# Editing a minibinder against an Actinomycetes glutaredoxin

The target was glutaredoxin from Actinomycetes.

Target sequence: MTDSAAPRPSHELVLLTKPDCHLCEAARETVSAVADDLGLEWQEKSILEDPELERRFAEEIPVVMIDGVQRDFWRIDPERLRRLLTS

Starting binder sequence: MRRAREIVERELERQEREYRGEPLSERELDERGVRYVRALRREGFDVDPDARGNVLLLRVREGDEALYLLLTPYYLALVFDDPEEFARAVEAAQ

Predicted structure:
């Protein structure tokens, strides 16, 4: 894979959050920092907007979703996140 | 908060039987924390997780009453009903 010739594969990166969530601030900082460094866009989505997300994820918020798959929760590991987004 | 204490104690006993005496990684500790959250929320309690350094803080609420859990890599759980004593324990664990 050439590093200088083609854009890297993109990923859909979503951070699931909720209001009044202490762990969510740190998760935003980590996701934002990694995504900025990699030149990727990402979205934050509140589980209160979607009852299915709330039912599935309420105990694990914040949750990092990559390409629709839960990859991390609570305390987001920036090195693991970087690896998942560059593979 | 008597019901919440019973739930926490039952989960603590379960996790102590699983514990092998080695320090938990951050991910392992968070996985343990989620089990407390699930057990309590199943019974209708509001649970608000947080983290400071290498410990987890779980604030459990029912109305105006609260219970506080400190989860550490070396110990399974410490339970407090006094927020000032909890705060001192969190600082001491840093």

All structures were computer models, and the effects on binding were predicted from them rather than measured.

## Helix 2 and the edges of the site

The first candidate carried E31->A + V37->K, both in the binder's helix 2. In the starting design, E31 rested against target F73, and V37 against target E59 and W74. Predicted binding was improved, and this candidate became the parent, the best design so far and the base for further edits.

K37 kept the valine's contacts and added a hydrogen bond to the backbone of target A58. A31 only grazed target F73, while binder L58 gained contact with target W74. Lysine may have suited the spot because its carbon chain can pack while its amine reaches a backbone carbonyl, although neither edit was tested alone.

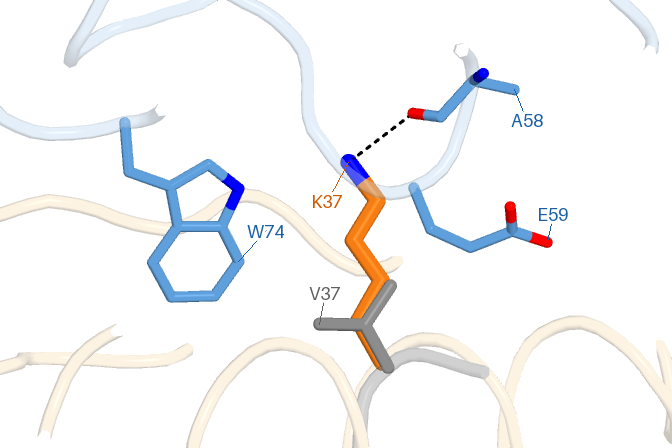
V37->K beside target A58, E59 and W74, with the old side chain in gray, the new one in orange and target residues in blue. Dashes in these pictures mark polar contacts in a single prediction; the text goes by what most predictions agree on, which may be fewer bonds.

Next came E22->P + Y36->F + D50->E. Binder E22, in a loop, and Y36, in helix 2, had no consistent contact with the target, while D50 in strand 1 lay against target H22. Predicted binding was essentially unchanged, and the parent stayed. E50 still met H22, suggesting room for a longer acid. Packing between binder K37 and target W74, and between binder R41 and target E59, was lost without an evident net cost.

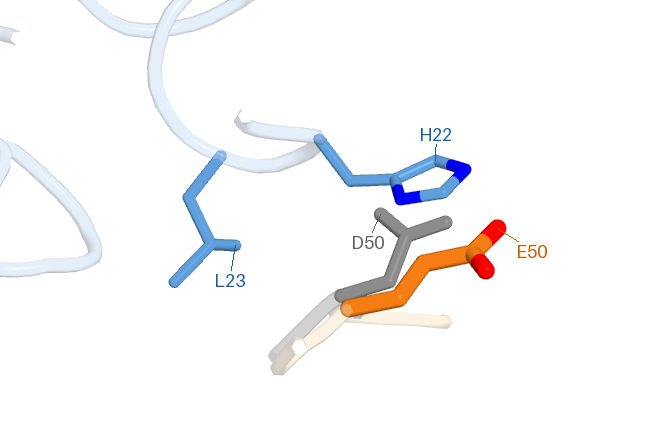
D50->E beside target H22 and L23.

## Around target F73, W74 and R75

In R27->E + D30->R + L56->V, two helix 2 charges were reversed and a strand 2 residue was shortened. R27 had formed a salt bridge with target D72, near target R80. D30 had nestled against target F73, W74 and R75, bonding to both the backbone and the charged side chain of R75. L56 had touched W74 and R75.

Predicted affinity decreased sharply, and the edits were dropped. No reliable bound arrangement emerged, so new contacts could not be read. Both reversals probably replaced attraction with repulsion.

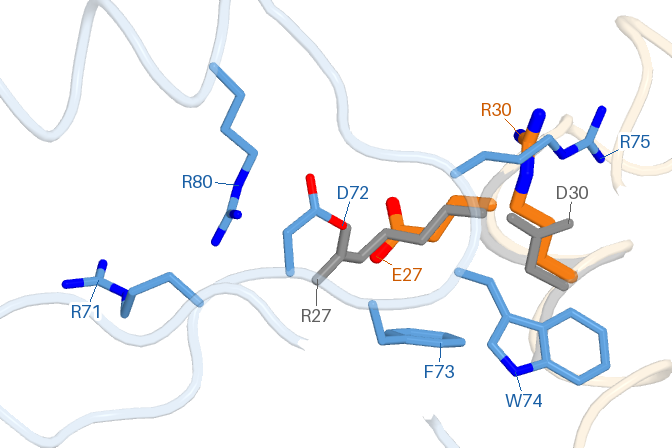
D30->R and R27->E overlaid on the parent's pose, near target D72, F73, W74, R75 and R80.

V34->A + R38->E altered helix 2 where V34 sat among target E60, F73 and W74, and R38 leaned on target E59. Predicted binding was greatly reduced, and the binder could not be placed with confidence. Alanine may have left a gap beside the aromatic rings, while glutamate brought negative charge toward an acidic patch.

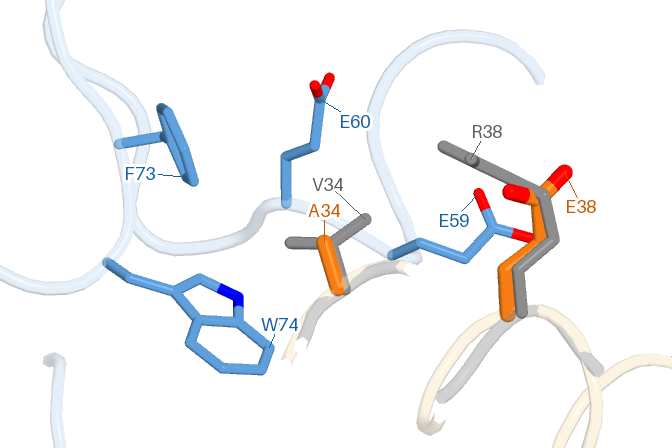
V34->A and R38->E on the parent's pose, with target E59, E60, F73 and W74.

Also in helix 2 were R27->M + L29->M + K37->S. R27 had paired with target D72, L29 had brushed target R75, and K37 had reached target A58, E59 and W74. Predicted affinity decreased, so the parent was kept.

The new side chains made only glancing contacts. The D72 salt bridge and the A58 hydrogen bond disappeared, as did a backbone hydrogen bond from binder G53 to target R75. Binder R38 gained a salt bridge with target E60, but binder R41 came near the like charge of target K18. The lost polar contacts plausibly outweighed the gain.

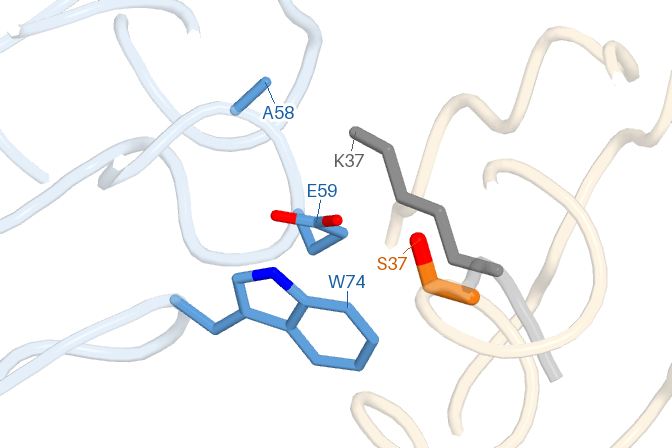
K37->S beside target A58, E59 and W74.

Another candidate combined R17->E + E26->D + A51->S. R17 in helix 1 had no lasting target contact, whereas E26 in helix 2 and A51 in strand 1 both lay against target R75, E26 also forming a salt bridge. Predicted binding was strongly reduced, with no dependable model of the complex. The shorter acid may have fallen short of R75, or serine's hydroxyl may have disturbed its packing.

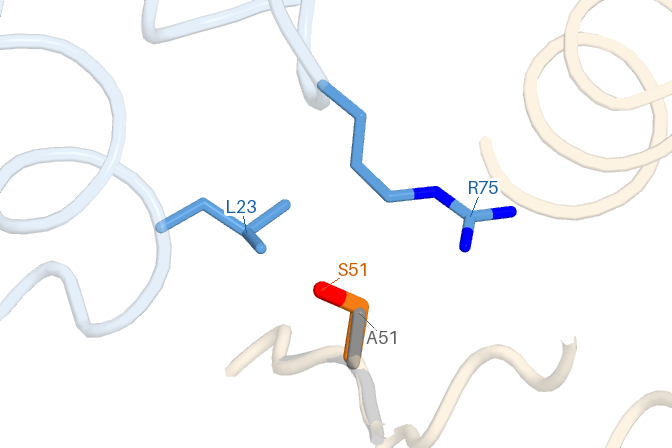
A51->S on the parent's pose, with target L23 and R75.

D30->M + R38->K + R59->Q replaced the aspartate that held target R75, the arginine against target E59, and a strand 2 arginine that skimmed target H22. A large decrease in predicted affinity followed, and the binding geometry was uncertain. Methionine can pack but cannot form aspartate's salt bridge, making it a likely contributor.

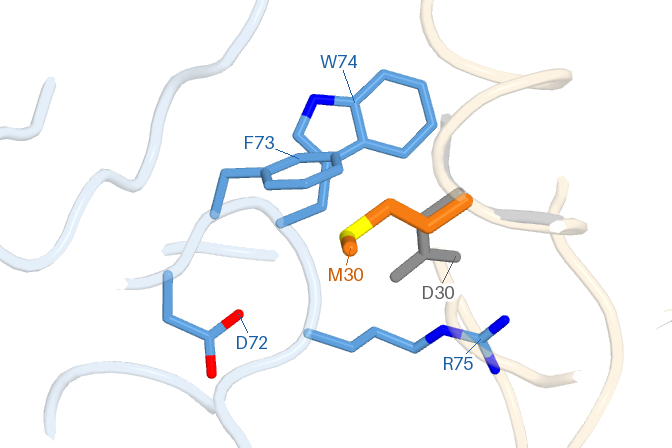
D30->M on the parent's pose, with target D72, F73, W74 and R75.

## Strand 1 and its neighbours

The candidate R41->K + P49->L + D50->F spanned helix 2 and strand 1. R41 had a salt bridge with target E59, P49 fitted against target L23 and W74, and D50 touched target H22. Predicted binding was much reduced, leaving no trustworthy pose to inspect. Proline is compact and restrains the backbone, so a leucine there, with a bulky phenylalanine next door, may have spoiled the strand's fit.

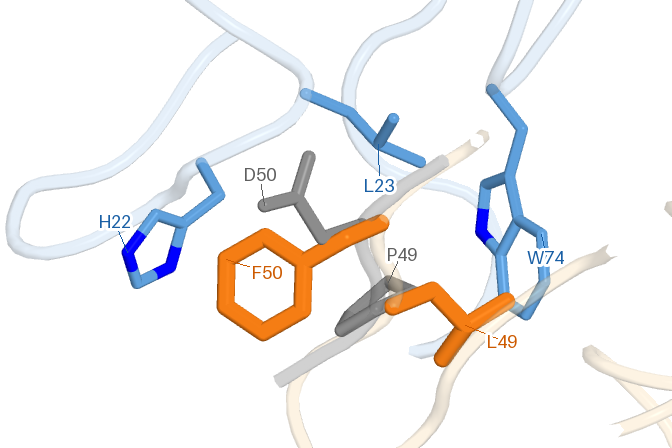
D50->F and P49->L on the parent's pose, with target H22, L23 and W74.

D30->R + K37->V + G53->E changed two partners of target R75: D30, and the loop residue G53, which bonded to it through the backbone. It also removed the lysine that reached target A58. Predicted affinity decreased steeply, and no convincing complex formed. Valine had been accommodated at position 37 in the starting design, so repulsion between binder R30 and target R75, or loss of glycine's flexibility, seemed the likelier cause.

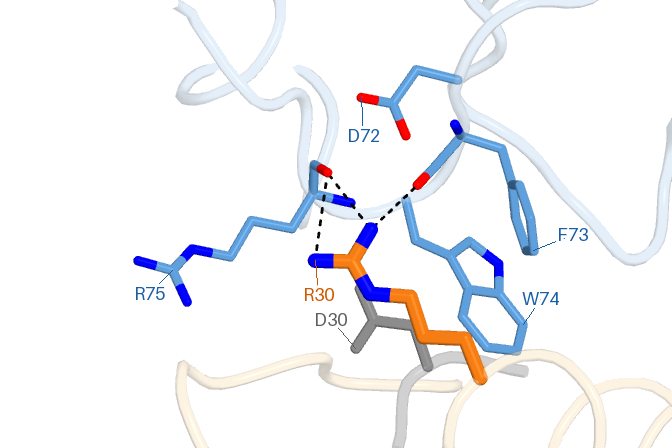
D30->R with target D72, F73, W74 and R75.

A related set, D30->R + K37->V + D50->E, replaced side chains whose target partners included R75, A58 and H22, respectively. Predicted binding was again greatly reduced, without a settled pose. Because V37 and E50 had each appeared in designs that did dock, suspicion fell mainly on the arginine at binder position 30.

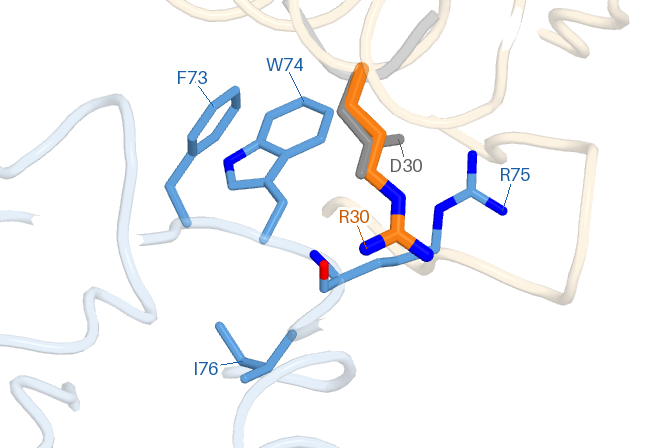
D30->R on the parent's pose, with target F73, W74, R75 and I76.

D30->R + D50->E + L56->V left binder K37 in place. D30 and L56 had both bordered target W74 and R75, and D50 had met target H22. Here too predicted affinity decreased sharply, and the binder's position was unresolved. Keeping the lysine evidently could not offset the charge reversal combined with a smaller side chain at position 56.

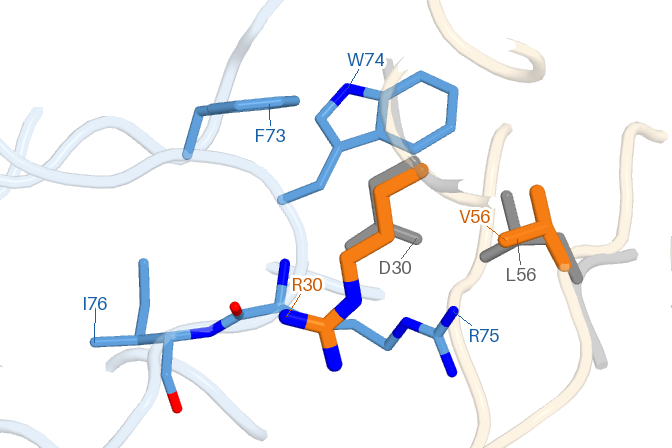
D30->R and L56->V on the parent's pose, with target F73, W74, R75 and I76.

## Polar contacts with target D72, H22 and E59

The next candidate was R27->K + A31->E + R59->V. R27 had paired with target D72 while lying near the positive target R80. A31 had only slight contact with target F73, as did R59 with target H22. Predicted affinity increased, and this candidate became the parent.

K27 kept the D72 salt bridge, lay against F73 and hydrogen-bonded to the backbone of target F73 and R75, with no close approach to R80. The restored E31 met F73 again, and V59 made no steady contact. Binder E26 gained a backbone hydrogen bond to R75, while binder R41 lost its packing on target E59 but kept the salt bridge. Lysine's compact amine may have fitted the target backbone better than arginine's broad tip, though the three edits were not separated.

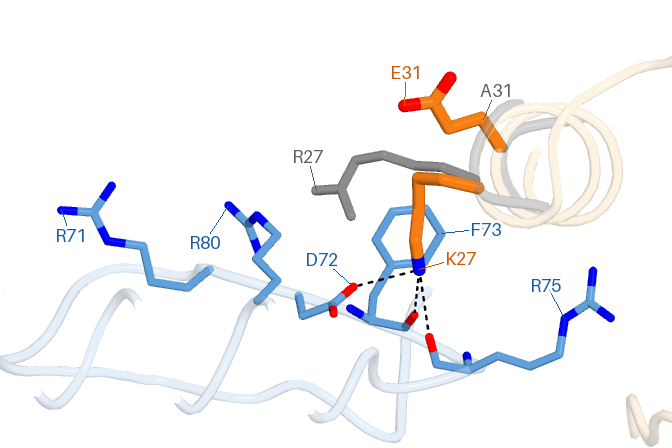
R27->K and A31->E with target R71, D72, F73, R75 and R80.

On this parent, L29->V + D48->S changed a helix 2 leucine that grazed target R75 and a strand 1 aspartate that touched and hydrogen-bonded to target H22. Predicted binding was severely reduced, and no reliable complex was obtained. Serine may have been too short to reach the histidine, and valine, which branches near the backbone, may have weakened the helix.

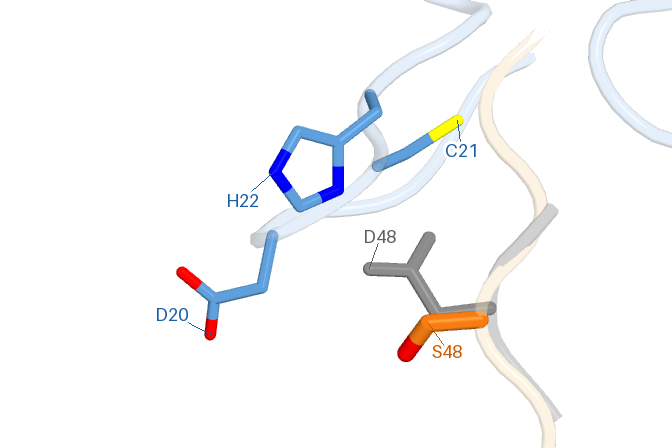
D48->S on the parent's pose, with target D20, C21 and H22.

D30->Q + R41->E edited the residues that formed salt bridges with target R75 and E59, respectively. The decrease in predicted affinity was large, although the complex could still be modelled.

Q30 lay against target F73, W74 and R75 and bonded to the backbone of F73 and R75, but had no salt bridge. E41 faced the like charge of target E59. Binder K37 lost its hold on target A58 and W74 and approached target K18, and binder E26 lost its backbone bond to R75. This suggested that packing and hydrogen bonds could not stand in for matched charges.

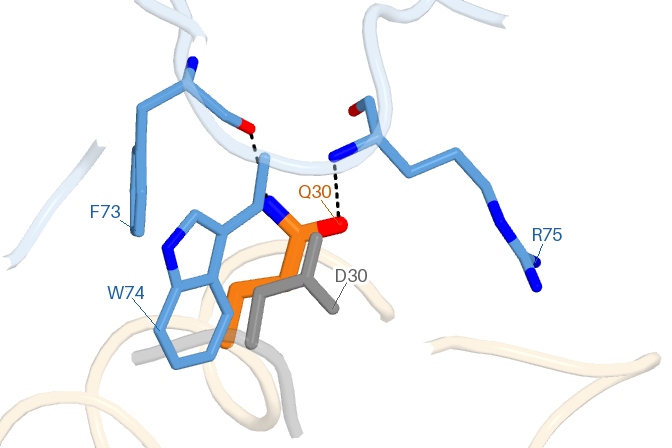
D30->Q with target F73, W74 and R75.

K27->L + K37->R + R41->H exchanged three basic residues of helix 2. K27 had engaged target D72 and the nearby backbone, K37 had bonded to target A58, and R41 had paired with target E59. Predicted binding was greatly reduced, with no clear docking arrangement. Leucine cannot make lysine's polar bonds and histidine is mostly neutral, so attraction to both acids probably weakened. The part played by R37 remained unknown.

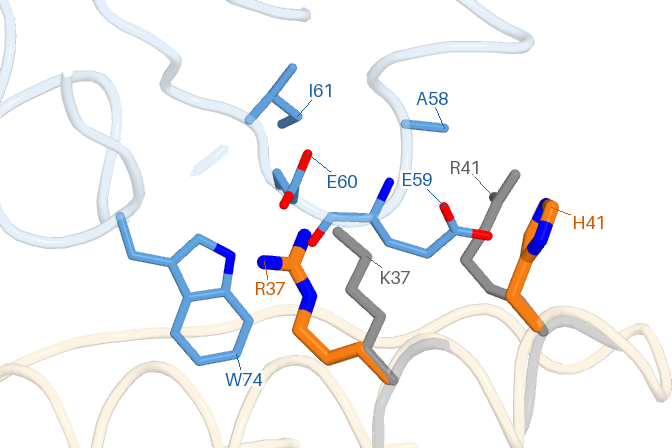
K37->R and R41->H on the parent's pose, with target A58, E59, E60, I61 and W74.

## The packing around target W74 and L23

In D30->R + G33->A + D48->E, the outgoing residues were the aspartate holding target R75, a helix 2 glycine just touching target W74, and the aspartate bonded to target H22. Predicted affinity decreased greatly, and the interface could not be modelled with confidence. This matched the other candidates carrying R30, so repulsion from R75 may have masked any effect of the two smaller changes.

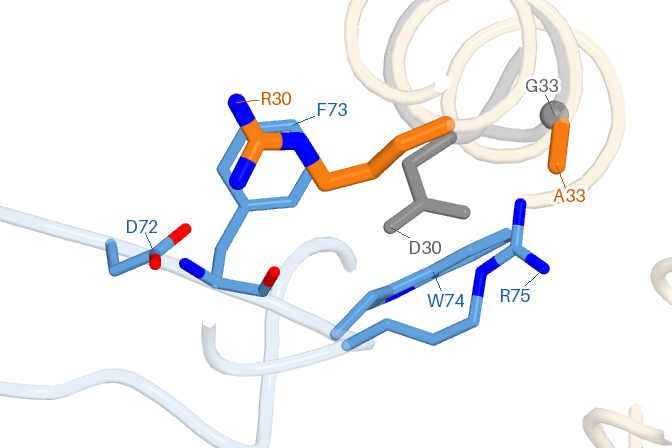
D30->R and G33->A on the parent's pose, with target D72, F73, W74 and R75.

E26->Q + P49->L + V55->Q followed. E26 had a salt bridge with target R75, P49 sat against target L23 and W74, and V55 in strand 2 lightly touched R75. Predicted binding was strongly reduced, and the pose was uncertain. Neutralizing a partner of R75 and enlarging the proline were both plausible causes.

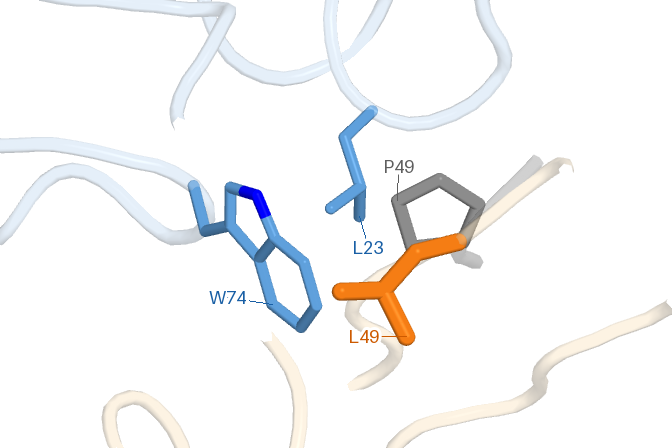
P49->L on the parent's pose, with target L23 and W74.

Three side chains grew in V34->F + A51->Q + L56->W. V34 had contacted target E60, F73 and W74, A51 had met target R75, and L56 had bordered both W74 and R75. The result was a steep decrease in predicted affinity, with no credible placement of the binder. The larger residues probably crowded the space that W74 and R75 had occupied.

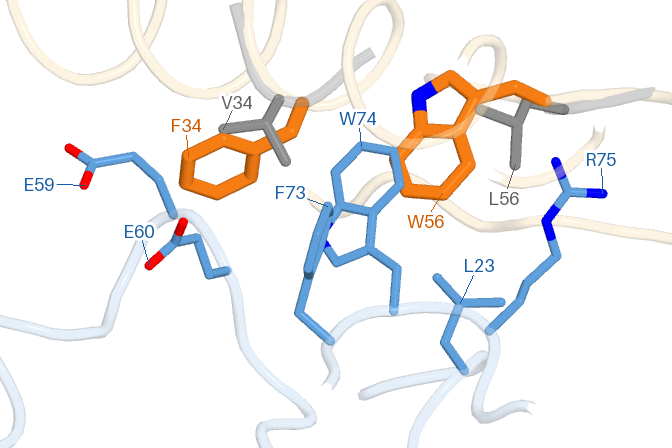
V34->F and L56->W on the parent's pose, with target L23, E59, E60, F73, W74 and R75.

K27->V + P49->N replaced the lysine bonded to target D72, F73 and R75 and the proline against target L23 and W74. Predicted binding was much reduced, and no new contacts could be assigned reliably. A likely explanation was mismatched chemistry at both sites, with a nonpolar residue facing polar partners and a polar one facing a hydrophobic patch.

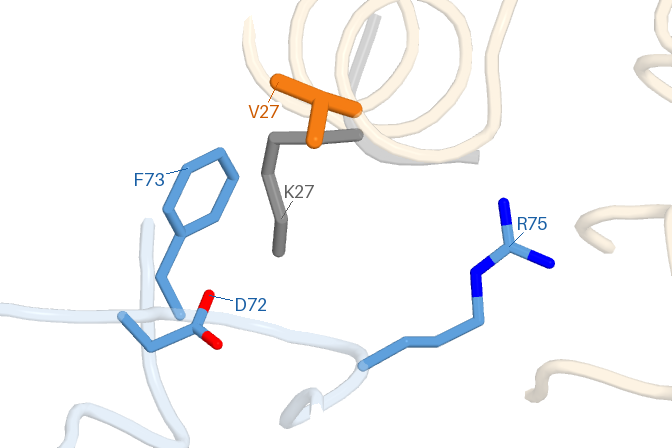
K27->V on the parent's pose, with target D72, F73 and R75.

## The whole interface

The best design was the parent produced by R27->K + A31->E + R59->V. Since position 31 had returned to glutamate, it differed from the start by R27->K + V37->K + R59->V. Its predicted binding was greatly improved over the start, and its interface was modelled with confidence.

Final binder sequence: MRRAREIVERELERQEREYRGEPLSEKELDERGVRYKRALRREGFDVDPDARGNVLLLVVREGDEALYLLLTPYYLALVFDDPEEFARAVEAAQ

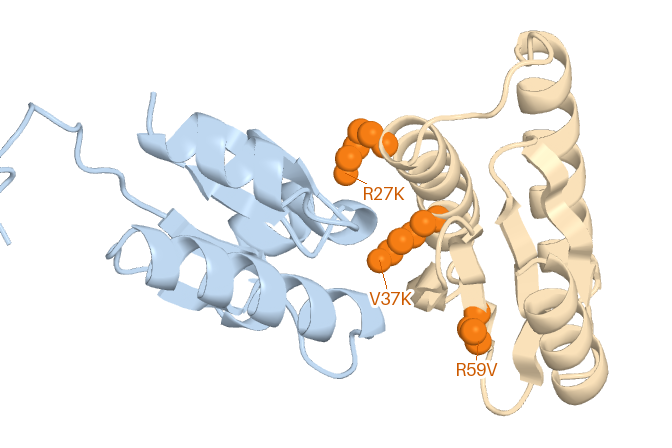
The final complex, with the target in pale blue, the binder in pale orange and side chains that differ from the start as orange spheres.

The predictions favored a binder that surrounded target F73, W74 and R75 with matched charges and closely fitting side chains. Binder E26 and D30 supplied the acids for R75, while V34, P49, A51 and L56 provided modestly sized nonpolar surfaces around W74 and R75. Lysines at binder positions 27 and 37 reached the target backbone, with K27 also pairing with target D72. Binder R38 and R41 offered positive charge near target E59, and binder D48 hydrogen-bonded to target H22. Binder positions 31, 50 and 59 appeared more permissive.

The predictions disfavored candidates that removed the charge of binder D30, placed acids opposite target D72 or E59, replaced binder P49, or changed the size of binder V34 or L56. Because every candidate combined edits, these preferences remained inferences, with the most repeated support for keeping aspartate at binder position 30.